Side-chain swaps in a minibinder against a DUF7907 protein

The target is a DUF7907 domain-containing protein from the fungal family Cordycipitaceae, possibly just one domain of it.

Target sequence: MKTAALANFTLASAMAVSAQNYQSKPFNIQIISEDANVNSQYIGACHSGAAIESLCLTTRPVTMHLNSTSERDPDGGLLTWLLPSNPPVDSAMRLVLNPSSNVAQAVFYPGPSGGEYVKFTDDKLVLLSNVDDTKVPIEAGNTKAFQRWFICDSYYSSYRYKTLSWVYGNAPPQNPTCVKVSVQRNYEEA

Starting binder, with two helices at the interface: QEKEKKKKRKIRMLKFLLQFVVLNIKALKKAEEDGSDEEAKFILKSQLEKTIDMASDVLKALKKEQ

The two are predicted to dock like this:
């Protein structure tokens, strides 16, 4: 395996894109913003019901990983936090749309099903899309990186937090509490 | 009045998501024809699945208000 890994990684990585076989070094994520009330804080995992945690704004970081399908691209995959259940389970970030708005809140949900494929570019969290929903009319044909991240007051199952959120389209967030942010990866060195 | 505003927003979001679905299907078809690599096709399939799921959720929310 290891001796043939380079050639096998090239072919196996292409073939195993759907399998989450690789885990990154540990990191936390930090919020960068012109708004002093949110700047330099971190994203935690805040209880939001049955094994579901909100990606909440906190002063104490939690350890996260990317679970990816390829060592060829260590910057792409599912953003995960280890749910301290018995047995422990990786919870992947997914985006949950408020149906009455253009704002989706981020939650950690146990297992990889429904997890959002994300990337880090220059240590900034992005979503890749072949559809540019910031254009009117919406455009397709070129995969681009988007960073429409915000911190918004959100509810999930009667829990309320300031959470990492994504805004679809070219309109301002349809939640007046939203503050524009960048999401930075900070590797934790063991 | 507030209910009617929320209903209109859901319909607008559903229309937006359906446009997104159509464009993702076209992009996936082109990627298959062009022989795009597996990672590119995976991203397109993942985005299509999630967009369909979101559209389904919006539709469920609309049915609850009826």
């Amino acid at each position: 395996m290891k001796t043939a890994a380079l050639a096998n990684f090239t072919l196996a990585s292409a073939m195993a894109v759907s399998a989450q076989n690789y885990q990154s070094k540990p990191f936390n994520i930090q919020i960068i913003s012109e708004d002093a009330n949110v700047n330099s804080q971190y994203i935690g995992a805040c209880h939001s019901g049955a094994a579901i945690e909100s990606l909440c704004l906190t002063t104490r970081p939690v350890t996260m990983h990317l679970n990816s399908t390829s060592e060829r691209d260590p910057d792409g995959g599912l953003l995960t936090w280890l749910l301290p259940s018995n047995p422990p389970v990786d919870s992947a970030m997914r985006l949950v749309l408020n149906p009455s708005s253009n704002v989706a809140q981020a939650v950690f949900y146990p297992g990889p099903s429904g997890g959002e494929y994300v990337k880090f570019t220059d240590d900034k969290l992005v979503l890749l899309s072949n559809v540019d929903d910031t254009k009117v009319p919406i455009e397709a044909g070129n995969t681009k990186a988007f960073q429409r991240w915000f911190i918004c007051d959100s509810y999930y199952s009667s829990y309320r937090y300031k959470t990492l959120s994504w805004v679809y389209g070219n309109a301002p967030p349809q939640n007046p509490t939203c503050v524009k942010v960048s999401v930075q990866r900070n590797y934790e060195e063991a | 009045q507030e209910k009617e505003k929320k209903k209109k927003r859901k319909i607008r979001m559903l229309k937006f998501l359906l446009q997104f679905v159509v464009l993702n299907i076209k992009a996936l078809k082109k990627a298959e024809e062009d022989g795009s690599d597996e990672e590119a096709k995976f991203i397109l399939k993942s985005q299509l699945e999630k967009t369909i799921d979101m559209a389904s959720d919006v539709l469920k929310a609309l049915k609850k208000e009826q």

The target's site is mostly loops, including Pro99 to Asn102, Gly114 to Tyr117, Asn130 to Asp133, Ile138 and Tyr168, with strand residues such as Leu97, Leu128 and Ser129. All structures here are computed, and outcomes come from comparing predicted interfaces, not from measurement. Each mutant is made from the best design so far, and swaps always refer to the binder.

Problem: Met13, in the first helix, rests against the target's Leu97 and Asn102. Is the p.Met13Lys mutant predicted to bind more tightly than the starting design?

Solution: No, far less tightly. No reliable bound arrangement emerges, so new contacts cannot be read. A charge probably suits the greasy surface of Leu97 poorly.

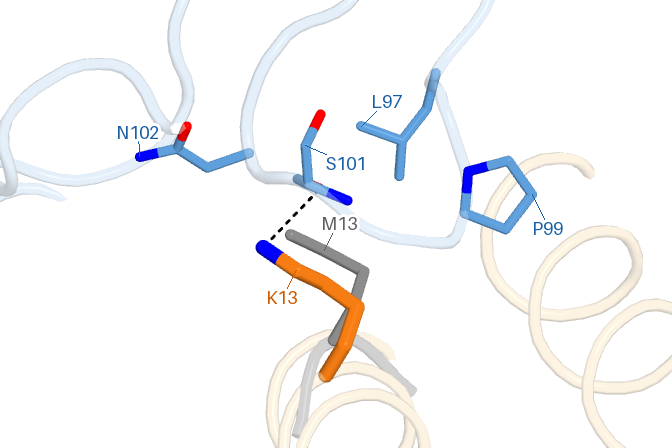
The p.Met13Lys swap near target Leu97, Pro99 and Asn102, with the old side chain gray, the new one orange and target residues blue. Each close-up shows one of several predicted models, with close polar atoms joined by dashes; the text follows the consensus of the predictions, so the two can differ.

Problem: Lys6, in the first helix, only grazes target Ser100. Where does p.Lys6Met land relative to the best design so far?

Solution: Above it in the predictions, so Met6 is carried forward. It too only grazes Ser100, while binder Leu23 gains contact with target Glu139. The local contacts do not explain the improvement.

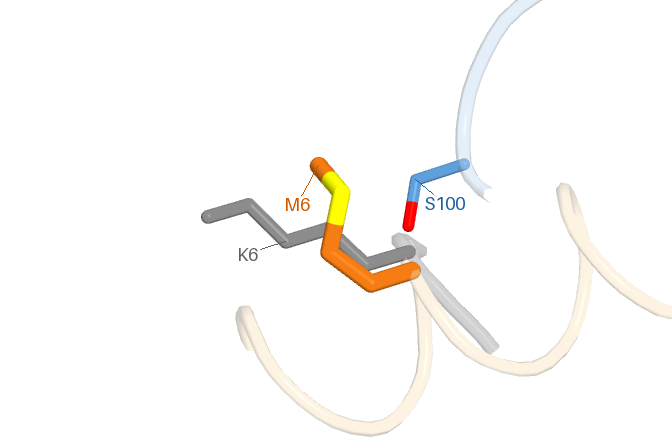
The p.Lys6Met swap beside target Ser100.

Problem: Phe20, in the first helix, lies against target Val131 and Asp133. Suppose p.Phe20Glu were introduced. What would happen to binding?

Solution: It is predicted to weaken. Glu20 keeps the Val131 contact but brings its negative charge close to Asp133, and repulsion is a likely cost.

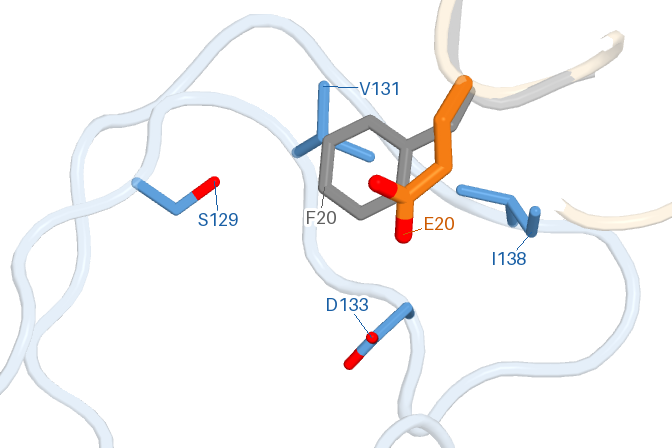
The p.Phe20Glu swap near target Val131, Asp133 and Ile138.

Problem: Gln47, in the second helix, hydrogen-bonds to the backbone of target Leu128. Is p.Gln47Met predicted to tighten binding?

Solution: No, to loosen it. Met47 only brushes target Glu116, Leu128 and Ser129. Its side chain cannot replace the amide's hydrogen bond, which probably accounts for the loss.

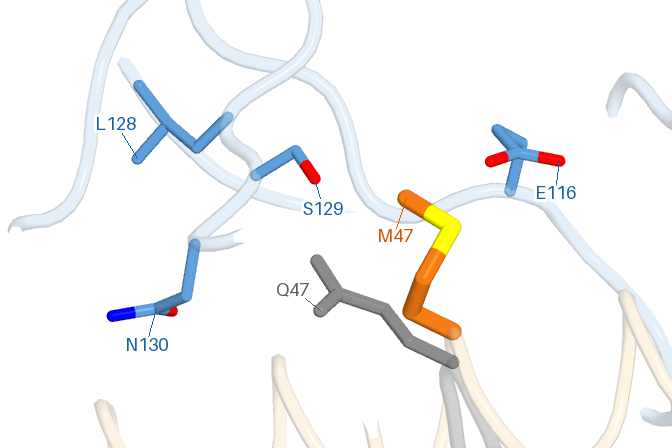
The p.Gln47Met swap near target Glu116, Leu128 and Ser129.

Problem: Asn24, in the first helix, hardly reaches target Val131. Where does p.Asn24Phe land?

Solution: On par with the best design so far in predicted binding, so Asn24 stays. The ring settles against Val131, but this added nonpolar contact seems to count for little.

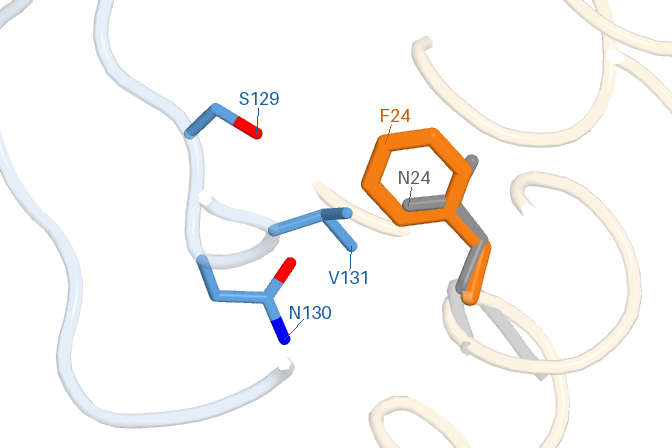
The p.Asn24Phe swap near target Asn130 and Val131.

Problem: Leu44, in the second helix, sits against target Asn130. What would p.Leu44Ile do to binding?

Solution: It is predicted to improve, and Ile44 is kept. The Asn130 contact remains, while binder Ile43 now meets target Leu128 and binder Asn24 meets target Val131. Branching closer to the backbone may let these neighbours fit more snugly.

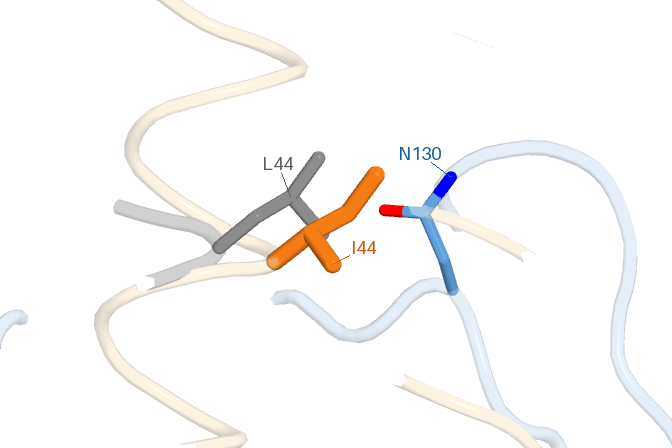
The p.Leu44Ile swap beside target Asn130.

Problem: Phe20 touches target Val131 and Asp133, while Thr51, in the second helix, has no consistent partner. Is a mutant with both p.Phe20Met and p.Thr51Lys predicted to bind more tightly?

Solution: Yes, and both swaps are carried forward. Met20 touches Val131, Asp133 and target Ile138, and Lys51 reaches target Tyr168. Flexible, uncharged methionine may mould to this patch, and lysine's long chain can lie along a ring, but neither swap can be credited alone.

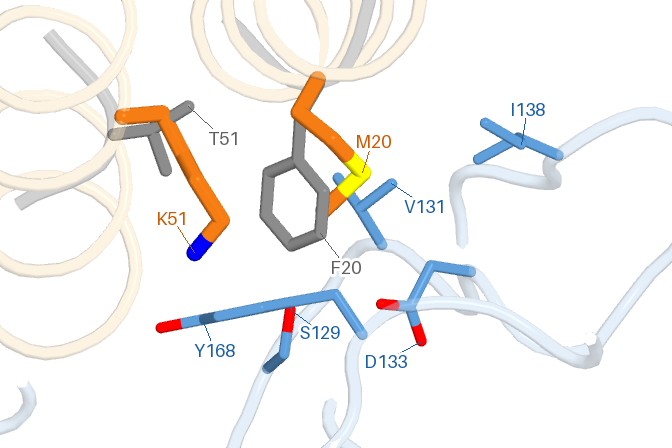
The p.Phe20Met and p.Thr51Lys swaps with target Val131, Asp133, Ile138 and Tyr168.

Problem: Lys10, in the first helix, contacts target Pro99 and Ser100 and hydrogen-bonds to the serine. Where does p.Lys10Arg land?

Solution: About level in the predictions, so Lys10 stays. Arg10 loses Pro99 but keeps the contact and hydrogen bond with Ser100. Either long, positive side chain apparently serves.

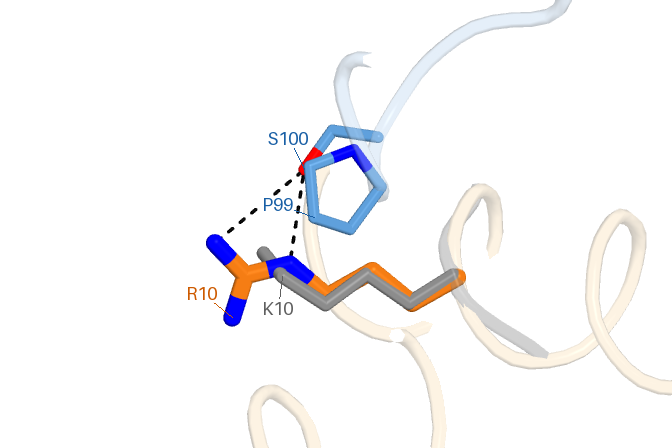
The p.Lys10Arg swap near target Pro99 and Ser100, with the old binder laid onto the new pose.

Problem: Neighbouring Arg9 leans on target Ser100. Suppose p.Arg9His were introduced. How would binding respond?

Solution: Little change is predicted, and Arg9 is retained. His9 also meets Ser100, suggesting that this contact does not need arginine. Binder Met13 trades target Asn102 for Tyr168.

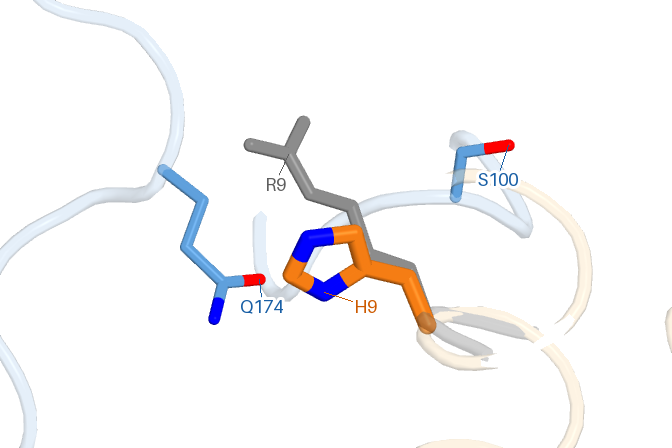
The p.Arg9His swap near target Ser100 and Gln174, with the old binder laid onto the new pose.

Problem: Val58, in the second helix, rests against target Pro99. Is the p.Val58Tyr mutant predicted to bind more tightly than the best design so far?

Solution: No, less tightly. Tyr58 touches target Leu97 and Pro99 and hydrogen-bonds to the backbone of Asn98, Pro99 and Ser101, while binder Lys10 loses its hydrogen bond to target Ser100. Despite its extra contacts, the bulky ring may disturb the fit against this loop.

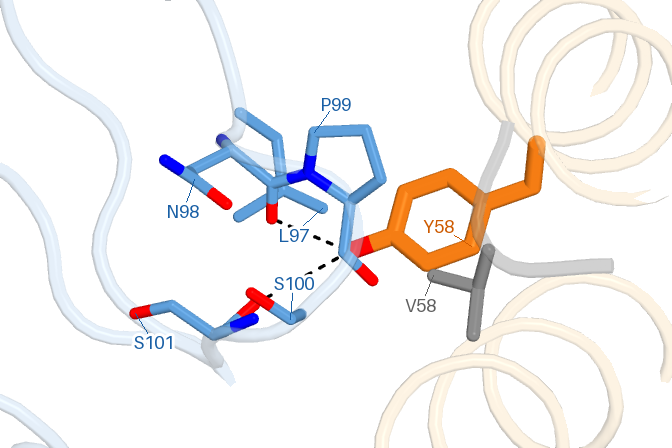
The p.Val58Tyr swap beside target residues Leu97 to Ser101.

Problem: Phe16, in the first helix, contacts target Asp133, Ile138, Tyr168 and Gly169. Lys50, in the second, hydrogen-bonds to the backbone of target Gly114 and Gly115 and forms a salt bridge with Glu116. Where does a mutant with p.Phe16Ser and p.Lys50Leu land?

Solution: Below the best design so far in predicted binding. Ser16 merely skims Ile138. Leu50 touches target Arg94, Gly114 and Glu116 but makes none of lysine's polar bonds. A new salt bridge between binder Asp53 and target Arg94 does not rescue it. Lost ring packing, lost polar bonds or both could be responsible.

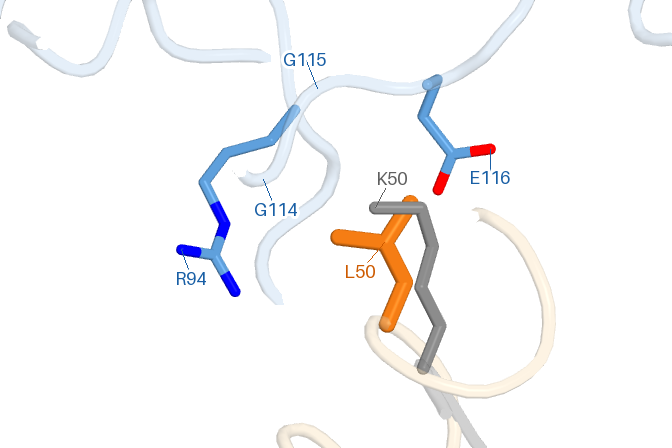
The p.Lys50Leu swap with target Arg94, Gly114, Gly115 and Glu116.

Problem: Ala61, late in the second helix, touches target Pro99. What would p.Ala61Tyr do to binding?

Solution: Probably little, according to the prediction, so Ala61 stays. Tyr61 also lies against Pro99. There seems to be room for a ring here, but no reward for it.

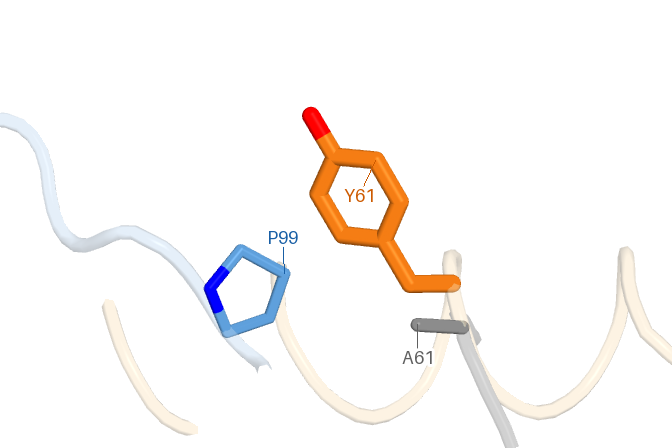
The p.Ala61Tyr swap beside target Pro99.

Problem: Asn24 now contacts target Val131, and Asp57, in the second helix, has no lasting target contact. Are p.Asn24Phe and p.Asp57Asn together predicted to tighten binding?

Solution: No, the mutant is expected to bind about as tightly, and neither swap is kept. Phe24 meets Val131, Asn57 finds no partner, and binder Gln19 loses target Ile138. This agrees with the earlier neutral result for Phe24.

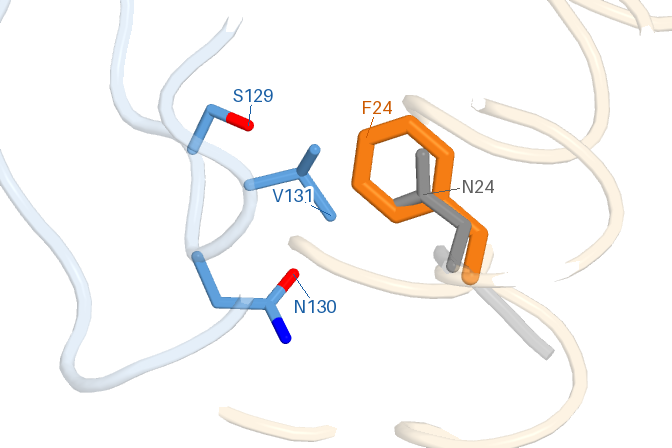
The p.Asn24Phe swap near target Ser129, Asn130 and Val131.

Problem: Leu17, in the first helix, makes only glancing contact with target Leu97. Where does p.Leu17Arg land?

Solution: Far below the best design so far, with no dependable complex predicted. Leucine's slight contact does not explain so large a drop. A bulky charge may be hard to fit near Leu97, or may upset the packing between the binder's helices.

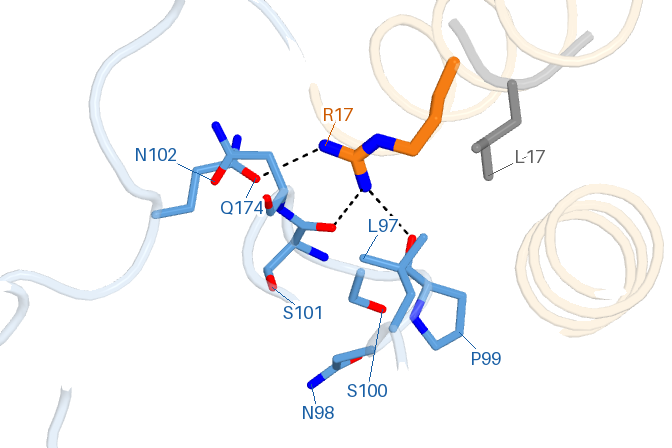
The p.Leu17Arg swap near target residues Leu97 to Asn102.

Problem: Lys10 contacts target Pro99 and hydrogen-bonds to Ser100. Glu39, in the second helix, hydrogen-bonds to target Tyr117 and forms a salt bridge with Lys119, but sits near the like-charged Asp73. What would p.Lys10Ala with p.Glu39Met do to binding?

Solution: Little change is predicted, and both original residues stay. Ala10 only brushes Pro99 and Ser100, and Met39 only brushes Asp73 and Tyr117. The lost bonds may be dispensable, or offset by relief of the repulsion and by new contacts, such as binder Met6 with target Ser100.

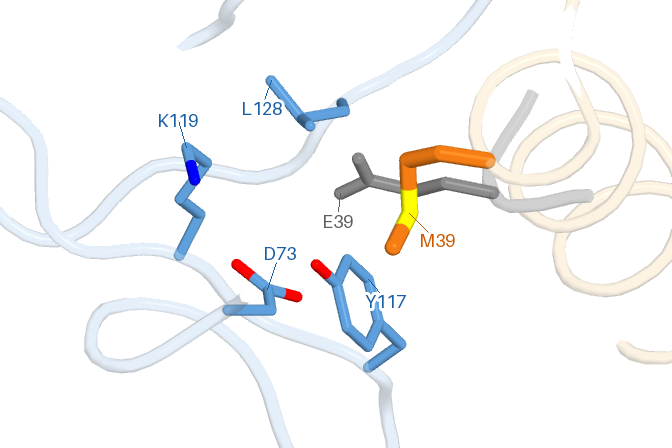
The p.Glu39Met swap with target Asp73, Tyr117 and Lys119.

Problem: Phe42, in the second helix, lies against target Tyr117. Is p.Phe42Met predicted to bind more tightly?

Solution: No, about as tightly, so Phe42 stays. Met42 keeps the Tyr117 contact, suggesting that a sizeable nonpolar side chain suffices without a ring.

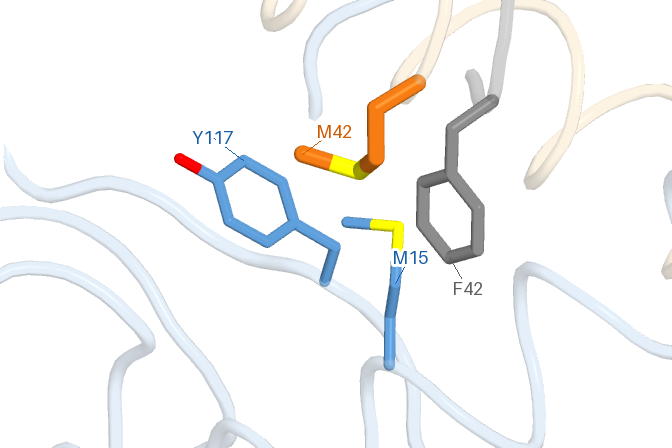
The p.Phe42Met swap near target Tyr117 and Met15.

The best design overall carries p.Lys6Met, p.Phe20Met, p.Leu44Ile and p.Thr51Lys. Its modelled interface is confident, and it is predicted to bind far better than the starting design.

Final binder: QEKEKMKKRKIRMLKFLLQMVVLNIKALKKAEEDGSDEEAKFIIKSQLEKKIDMASDVLKALKKEQ

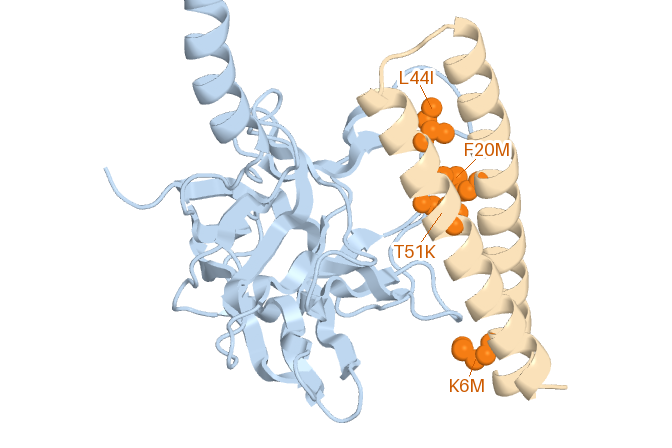
The final complex, with the target pale blue, the binder pale orange and side chains that differ from the start as orange spheres.

The predictions favor nonpolar binder residues facing the target's greasy patches: Met13 and Leu17 near Leu97, compact Val58 at Pro99, and Phe16 and Met20 around Ile138. Binder Leu23 and Met54 also contact these patches, though neither is varied. Isoleucine is preferred to leucine at position 44, and methionine to lysine at 6, the latter for unclear reasons.

The target's Gly114 to Glu116 loop and nearby strand appear to want polar partners, supplied by binder Gln47 and Lys50, while binder Lys51 lies against target Tyr168. The evidence for Phe16, Met20, Lys50 and Lys51 comes from paired swaps. Binder positions 9, 10, 24, 42 and 61 tolerate the alternatives tried.

Above all, the predictions argue against a positive charge at binder position 13 or 17. They also disfavor an acid at 20 beside target Asp133, a bulky ring at 58, and giving up the hydrogen-bonding amide at 47.